# Designing a minibinder for a Corallincola DUF2154 protein

The target is a DUF2154 domain-containing protein from Corallincola, possibly just one domain of it.

Target sequence: MGMFLPTVILASLLVSTQTWAEQPTRTFEQTLSLQGVQTLAIGVHVGSIKILPTASDELQFTLQVDERDGWFTEAVNNANLLIEKSDGVLSISLAEDSYQEKWVLYLPKQITLDLDVGVGAADIADLAQSAEINVGVGDVAVSLPIATFQQVKGVSGVGDIDIETPDNSASEERHLVGNESHWQGTNTDGYSLSVEVGVGSAEIELRSGQS

Starting binder: SEDLRRSVEEYLKELAELIEKLERKAERLEREGKEDDEEIRKLYKIVEGVKIMLEIYREQVKRIDDDDDDRELRRIERRVKGMIRNLEELIDAD

Predicted structure:
Amino acid sequence: MGMFLPTVILASLLVSTQTWAEQPTRTFEQTLSLQGVQTLAIGVHVGSIKILPTASDELQFTLQVDERDGWFTEAVNNANLLIEKSDGVLSISLAEDSYQEKWVLYLPKQITLDLDVGVGAADIADLAQSAEINVGVGDVAVSLPIATFQQVKGVSGVGDIDIETPDNSASEERHLVGNESHWQGTNTDGYSLSVEVGVGSAEIELRSGQS
Amino acid sequence: SEDLRRSVEEYLKELAELIEKLERKAERLEREGKEDDEEIRKLYKIVEGVKIMLEIYREQVKRIDDDDDDRELRRIERRVKGMIRNLEELIDAD
Repeated sequence: MGMFLPTVILASLLVSTQTWAEQPTRTFEQTLSLQGVQTLAIGVHVGSIKILPTASDELQFTLQVDERDGWFTEAVNNANLLIEKSDGVLSISLAEDSYQEKWVLYLPKQITLDLDVGVGAADIADLAQSAEINVGVGDVAVSLPIATFQQVKGVSGVGDIDIETPDNSASEERHLVGNESHWQGTNTDGYSLSVEVGVGSAEIELRSGQS
Repeated sequence: SEDLRRSVEEYLKELAELIEKLERKAERLEREGKEDDEEIRKLYKIVEGVKIMLEIYREQVKRIDDDDDDRELRRIERRVKGMIRNLEELIDAD
């Protein structure tokens, strides 16, 4: 009887230690008041961000932080999420740039977006306000309702910029280094989107709201 | 689809070859000393960026199950083809 109990306890301890060694992940979950906030500034060093609309007045996001593949000297427990609010701008980023980041963020419709991604991907669905998106290396996808926007501009150093409209009214310029695409709408009070990508592609879908 | 994956992997191989060609062009221009140092730095930054993009696309393709998502493979194919075209123009510019 006594020998059975020590064996079971030992097996449980071995499972626990293996789990800790193989899956170092940390998740931040935040729900933040946007009172007095006009602009959300998000910084992503390396990873991905998916932005979805919400009817809520509050910002909600999750950030999954992983050790970077094949390379780690830093435990995810050391990750520090920085959240700062000043002069109507709410700024959110990790302090450290050594992790792999995976963001899912629910953006209230009245908030202007200022997004920076160092390396990785950005996917913004049903954008409802003006935005500035900058990606060093990676791909960008944005969708938005055409009727509420006045202007969309995309610039890439290497890679294609595709602004998709119902009537193929976007214009494109190719330079020796870089590409530019531009769309001008008829709503002079509409919002503006600016996308810049150093290396990579951008796909911007202007959806018809009249169908 | 297994046929679409193979096509995308062939485009990724072509992209890798163009990256090497661009890097050799940058090295040649640097050796010849005919170009401005800032233009040479810009070329090396582009080479580094496209090397990173190549690895990003390779990882994305590895993660996609052959049975599950032809739409994602087609998206990667379009992006890689666009990058190939852009690099060809940059390599051919003199």

Every structure and outcome here comes from computer prediction, and none has been measured.

## Round 1: Y57R

Problem: Binder Y57, on helix 2, packs against target D139 and hydrogen-bonds to it. Where does Y57R stand in predicted binding relative to the working design, here the starting binder?

Solution: Far behind, with no reliable pose. Arginine could pair with aspartate, but apparently cannot replace the ring's fit.

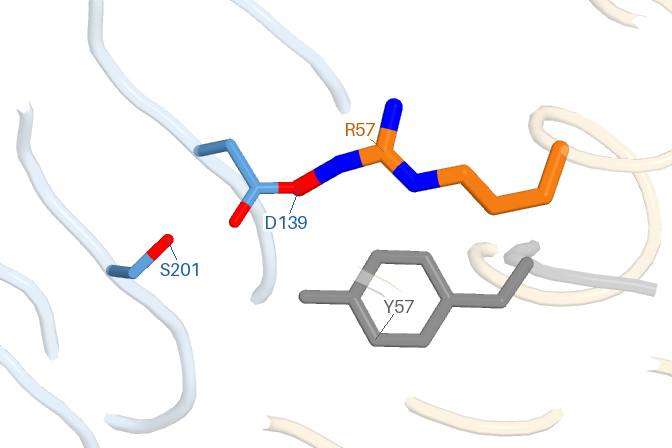
Y57R beside target D139 and S201, with the old side chain gray, the new one orange and target residues blue. The close-ups each come from a single predicted structure, whose polar contacts are dashed; the text goes by what most predictions agree on, which may be fewer bonds.

## Round 2: Y57R + R78K

Problem: Y57 contacts target D139, while binder R78, on helix 3, forms a salt bridge with target E203. How does replacing both change predicted affinity?

Solution: It falls steeply, and the binder's placement is uncertain. Y57R does this alone, so little is learned about R78K.

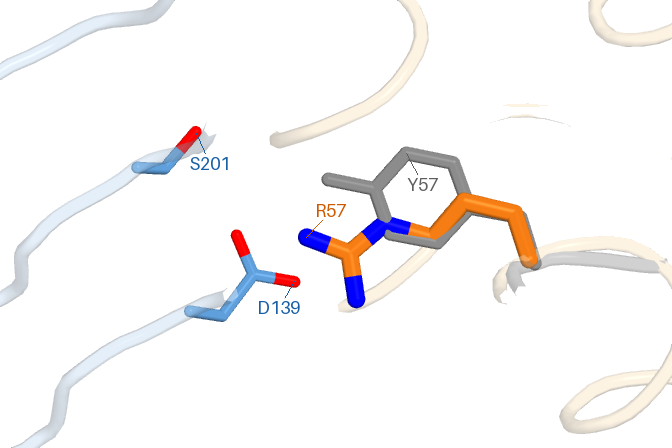
Y57R near target D139 and S201, overlaid on the earlier pose.

## Round 3: R79K + E89N

Problem: On binder helix 3, R79 packs on target D139 and forms salt bridges with D139 and E203, while E89 grazes target R174. What happens to binding in this variant?

Solution: It likely stays put, so neither mutation is kept. K79 retains D139 but loses E203, and N89 makes no steady contact. One salt bridge may suffice here.

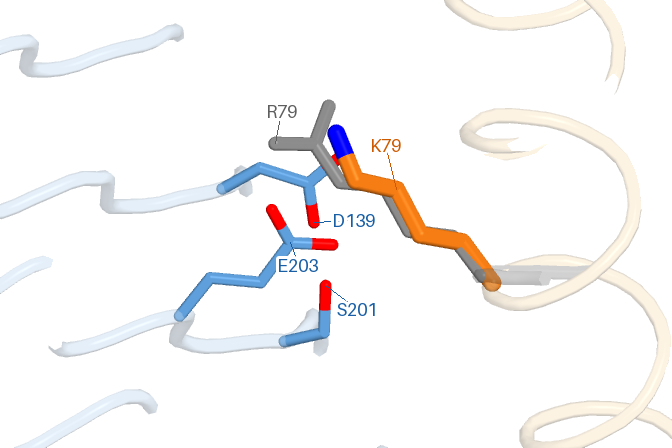
R79K with target D139, S201 and E203.

## Round 4: R79K

Problem: Would R79K alone, replacing the arginine that bridges target D139 and E203, strengthen the predicted grip?

Solution: No, it stays roughly where it was, and R79 remains. Lysine again keeps the packing and salt bridge with D139, suggesting that E203 is the more dispensable partner.

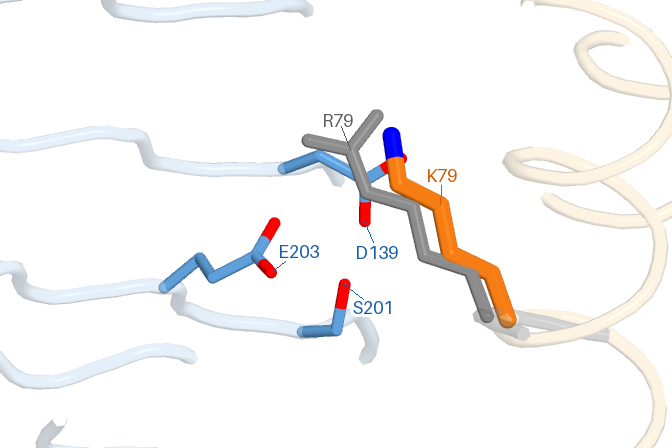
R79K near target D139, S201 and E203.

## Round 5: M53R

Problem: Binder M53, on helix 2, rests on target V137, G138 and V199. Any predicted binding penalty from M53R?

Solution: Yes, a heavy one, and no dependable pose emerges. This nonpolar patch probably offers little compensation for burying a charge.

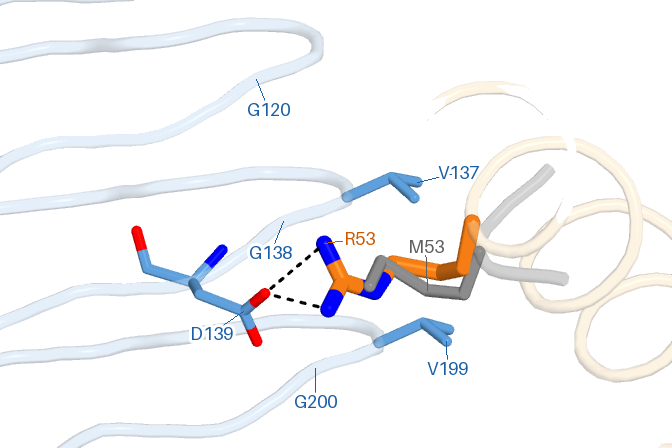
M53R among target V137, G138, V199 and neighbors.

## Round 6: G82Y + L90N

Problem: On binder helix 3, G82 brushes target D160, and L90 brushes target L176 and V177. Where does this variant stand in predicted binding?

Solution: Level with the working design, which is retained. Y82 packs on target G159, D160, R174 and N179 and hydrogen-bonds to N179, while N90 remains peripheral. Binder I52 and R79 pick up target V119 and S201, respectively, but binder R85 loses its salt bridge with D160. Gains and losses may cancel.

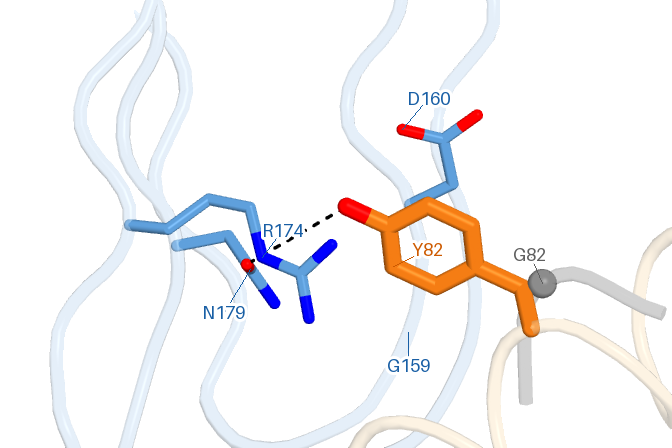
G82Y with target G159, D160, R174 and N179.

## Round 7: V50T + L87F

Problem: Binder V50, on helix 2, packs against target V199, and L87, on helix 3, skims target V158. How does predicted affinity respond?

Solution: It drops sharply, leaving the pose unresolved. A hydroxyl beside valine or crowding by the new ring could be responsible.

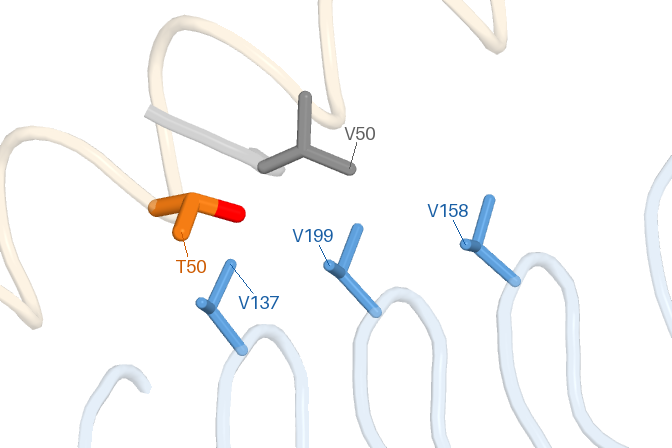
V50T near target V137, V158 and V199.

## Round 8: M53Y

Problem: What happens to binding when tyrosine replaces the methionine lying on target V137, G138 and V199?

Solution: It likely goes far down, with no trustworthy pose. A rigid ring may be too bulky for this close approach to the target's backbone.

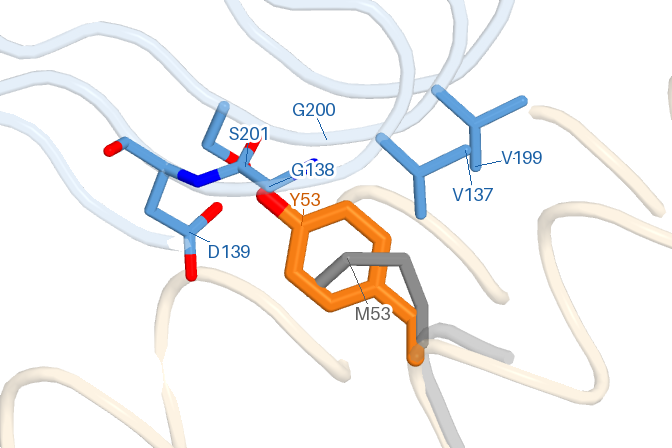
M53Y by target V137, G138 and V199, overlaid on the earlier pose.

## Round 9: M53I

Problem: Would isoleucine in place of M53, on that same valine and glycine patch, strengthen the predicted grip?

Solution: No, it weakens it, though less than arginine or tyrosine, and the pose is again uncertain. Being nonpolar seems insufficient: methionine's flexible, unbranched shape probably matters too.

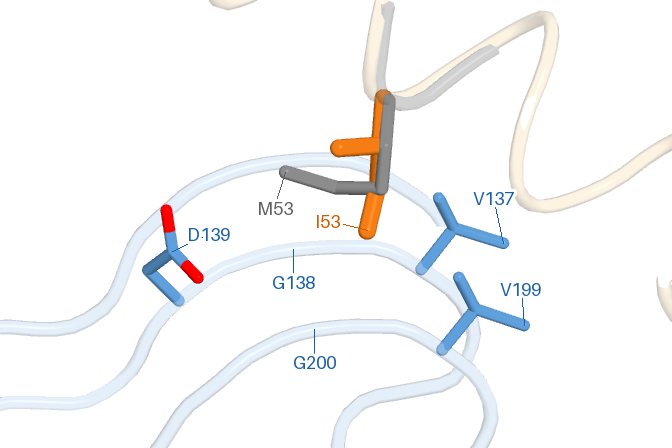
M53I by target V137, G138 and V199, overlaid on the earlier pose.

## Round 10: Y57F

Problem: Y57F removes the hydroxyl from the tyrosine that hydrogen-bonds to target D139. Any predicted penalty?

Solution: Yes, a clear one. The binder adopts a different pose, in which F57 has no steady target contact. The hydrogen bond probably helps position the helix.

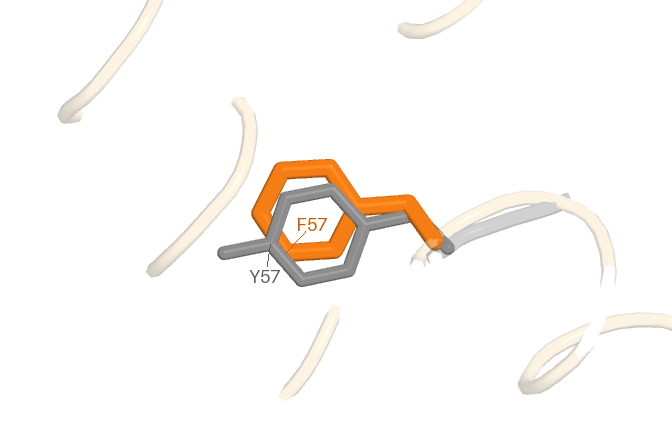
Y57F with the old binder overlaid on the new pose, and no target residue close enough to draw.

## Round 11: Y57S

Problem: Y57S puts a short hydroxyl side chain where tyrosine meets target D139. Where does it stand in predicted binding?

Solution: Far behind the working design, without a credible pose. Serine probably cannot reach. The substitutions at 57 together suggest that both ring and hydroxyl matter.

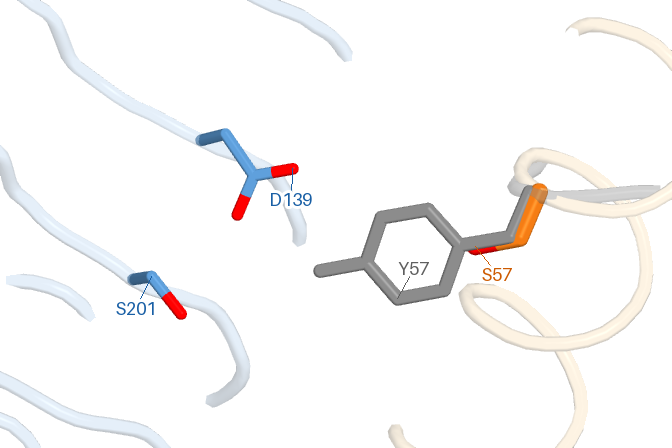
Y57S near target D139 and S201, overlaid on the earlier pose.

## Round 12: I56R

Problem: Binder I56, on helix 2, only just reaches target V119. How does I56R change predicted affinity?

Solution: It rises greatly, and this becomes the working design. R56 packs on target G120 and binder R79 gains target S201, while binder A93 slips off target L176. Arginine's reach may help it cover the exposed glycine, though these contacts hardly explain so large a gain.

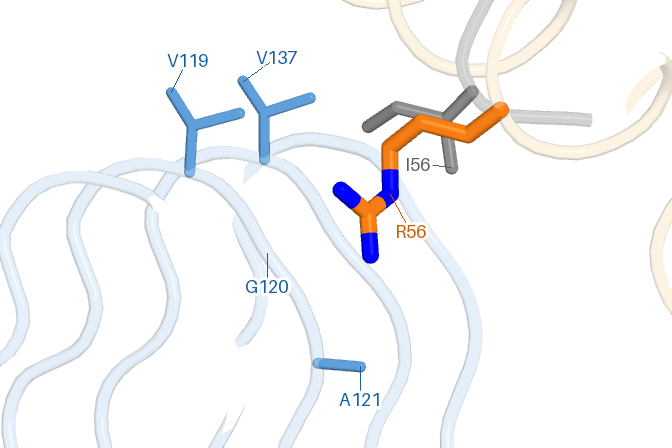
I56R with target V119, G120, A121 and V137.

## Round 13: N86L + E89W

Problem: Binder N86, on helix 3, packs on target V158 and hydrogen-bonds to N179 and the G159 backbone. Binder E89 grazes target R174, H175 and L176. What happens to binding with both replaced?

Solution: It likely plunges, and no pose is well defined. Leucine cannot make those hydrogen bonds, and tryptophan may crowd the loop. Either could be the cause.

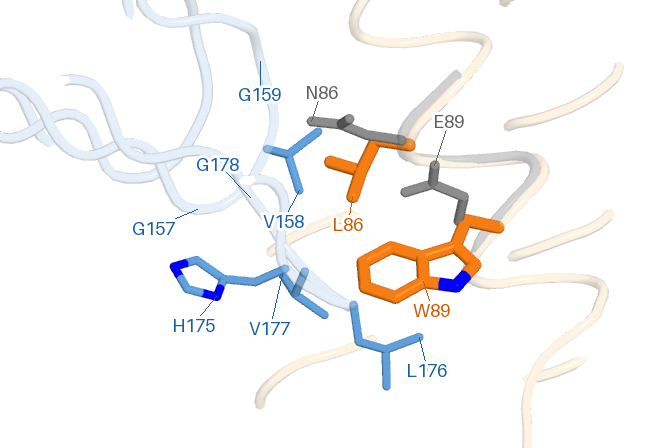
N86L + E89W near target V158, G159 and L176, overlaid on the earlier pose.

## Round 14: R56Q + L87Y

Problem: Binder R56 lies on target G120, and L87 skims target V158. Would this pair strengthen the predicted grip?

Solution: No, it weakens it greatly, and the placement is unreliable. Glutamine may lack arginine's reach, or a ring may fit poorly at 87, as round 7 also hints.

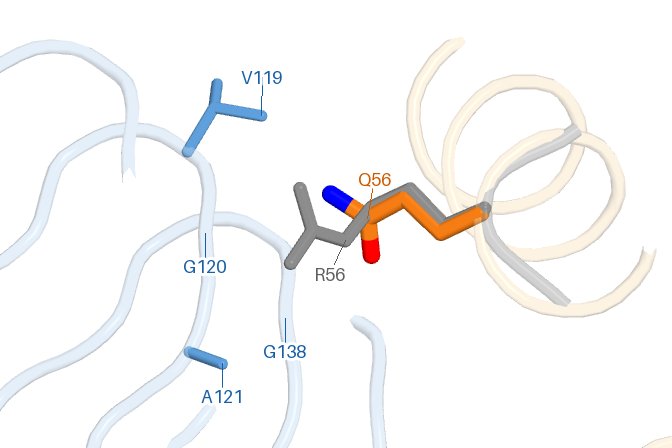
R56Q near target V119, G120 and A121, overlaid on the earlier pose.

## Round 15: R78K + M83I

Problem: On the working design's helix 3, R78 now just brushes target D160, while M83 packs on target V199 and G200. Any predicted penalty from changing both?

Solution: None; it is a clear bonus, and both mutations carry forward. K78 forms a salt bridge with target D162, and I83 packs on target V158. Better charge pairing, better nonpolar fit or both may contribute.

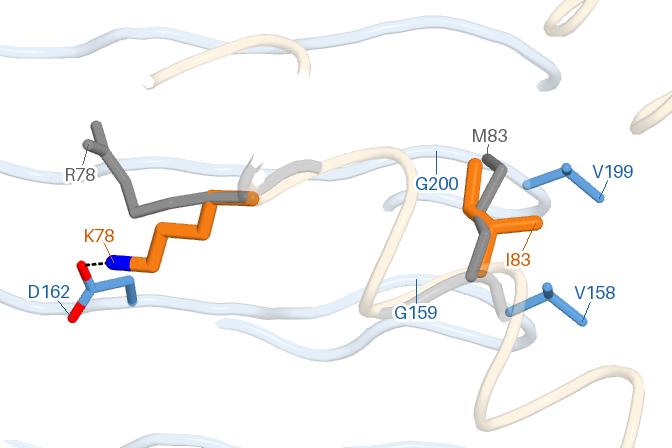
R78K + M83I with target V158, D162, V199 and G200.

## Round 16: R56M + I83F

Problem: Binder R56 contacts target G120, and I83 contacts target V158. Where does this variant stand in predicted binding?

Solution: Far behind the working design. Yet M56 packs on target G47 and G120, and F83 on target V137, G138, V199 and G200. Those contacts do not explain the loss, which may reflect the missing arginine or the ring's bulk.

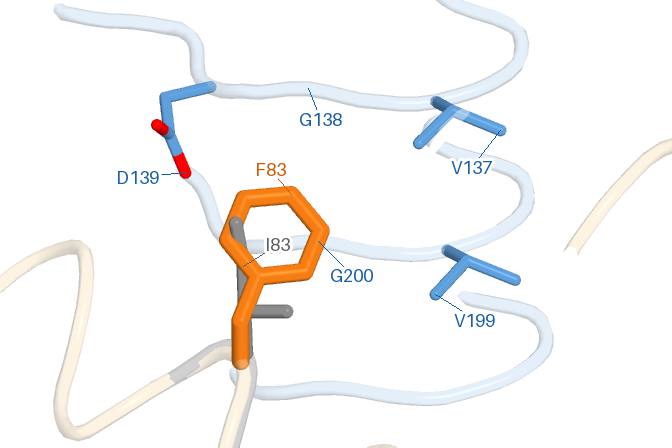
I83F with target V137, G138, V199 and G200, the old binder overlaid on the new pose.

## Round 17: N86D + E89N

Problem: Binder N86 packs on target V158 and hydrogen-bonds to N179 and the G159 backbone, while E89 now forms a salt bridge with target R174. How does predicted affinity change?

Solution: It rises, and both mutations join the working design. D86 hydrogen-bonds to the backbone of target G159 and G178 and packs on V177. N89 packs on target L176 and hydrogen-bonds to its backbone, while binder I83 loses V158. Short polar side chains seem to suit these loops, though neither mutation is tested alone.

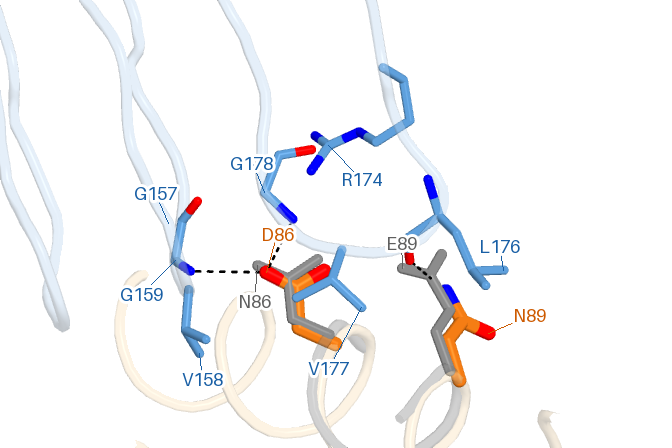
N86D + E89N with target G159, L176, V177 and G178.

## Round 18: R79N + A93V

Problem: Binder R79 packs on target D139 and S201 and forms salt bridges with D139 and E203. Binder A93, in the terminal loop, grazes target L176. What happens to binding in this variant?

Solution: It likely goes down, so the working design stands. V93 packs on L176, but N79 keeps only S201. Since lysine was tolerated at 79, losing the positive charge is a plausible cause.

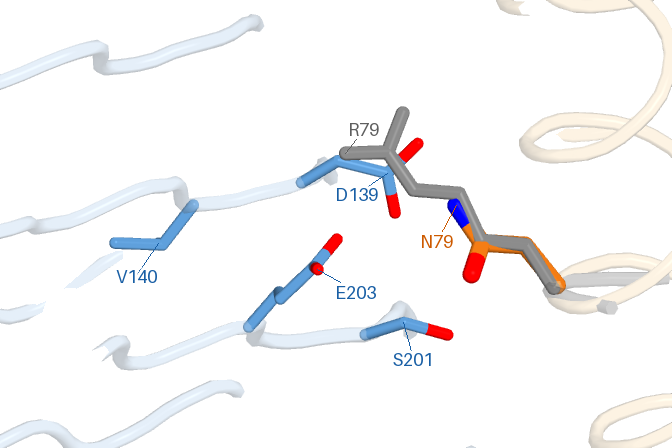
R79N with target D139, S201 and E203.

## What this target wants

The best design carries I56R + R78K + M83I + N86D + E89N. It has a confidently modelled interface and is predicted to bind far better than the starting binder.

Final binder: SEDLRRSVEEYLKELAELIEKLERKAERLEREGKEDDEEIRKLYKIVEGVKIMLERYREQVKRIDDDDDDRELRRIEKRVKGIIRDLENLIDAD

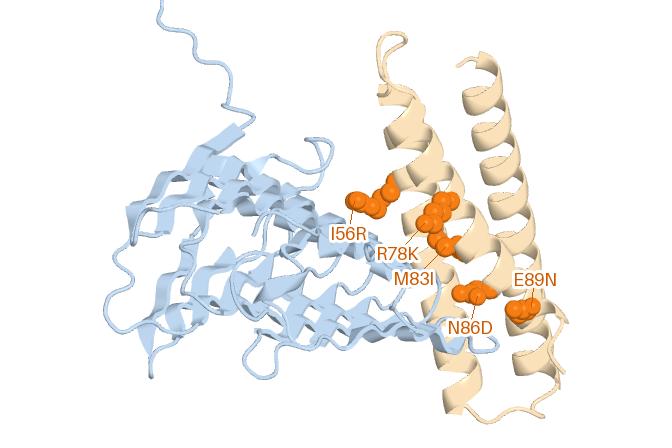
The final complex, with the target pale blue, the binder pale orange and changed side chains as orange spheres.

On binder helix 2, the predictions favor flexible methionine at 53 against target V137 and G138, arginine at 56 over G120, and tyrosine at 57 hydrogen-bonded to D139. Nonpolar I46 and I52 add packing on target V158 and V137.

On helix 3, they favor a positive charge at 79 facing target D139. They also favor two pairs: lysine at 78, reaching target D162, with isoleucine at 83; and aspartate at 86 with asparagine at 89, bonding to the backbone of target G159, G178 and L176.

The predictions argue against charge, rings or branching at 53, and against losing either ring or hydroxyl at 57. Rings at 83, 87 or 89, threonine at 50, leucine at 86, and removing the charge at 56 or 79 are also suspect, though each was tried only alongside another mutation.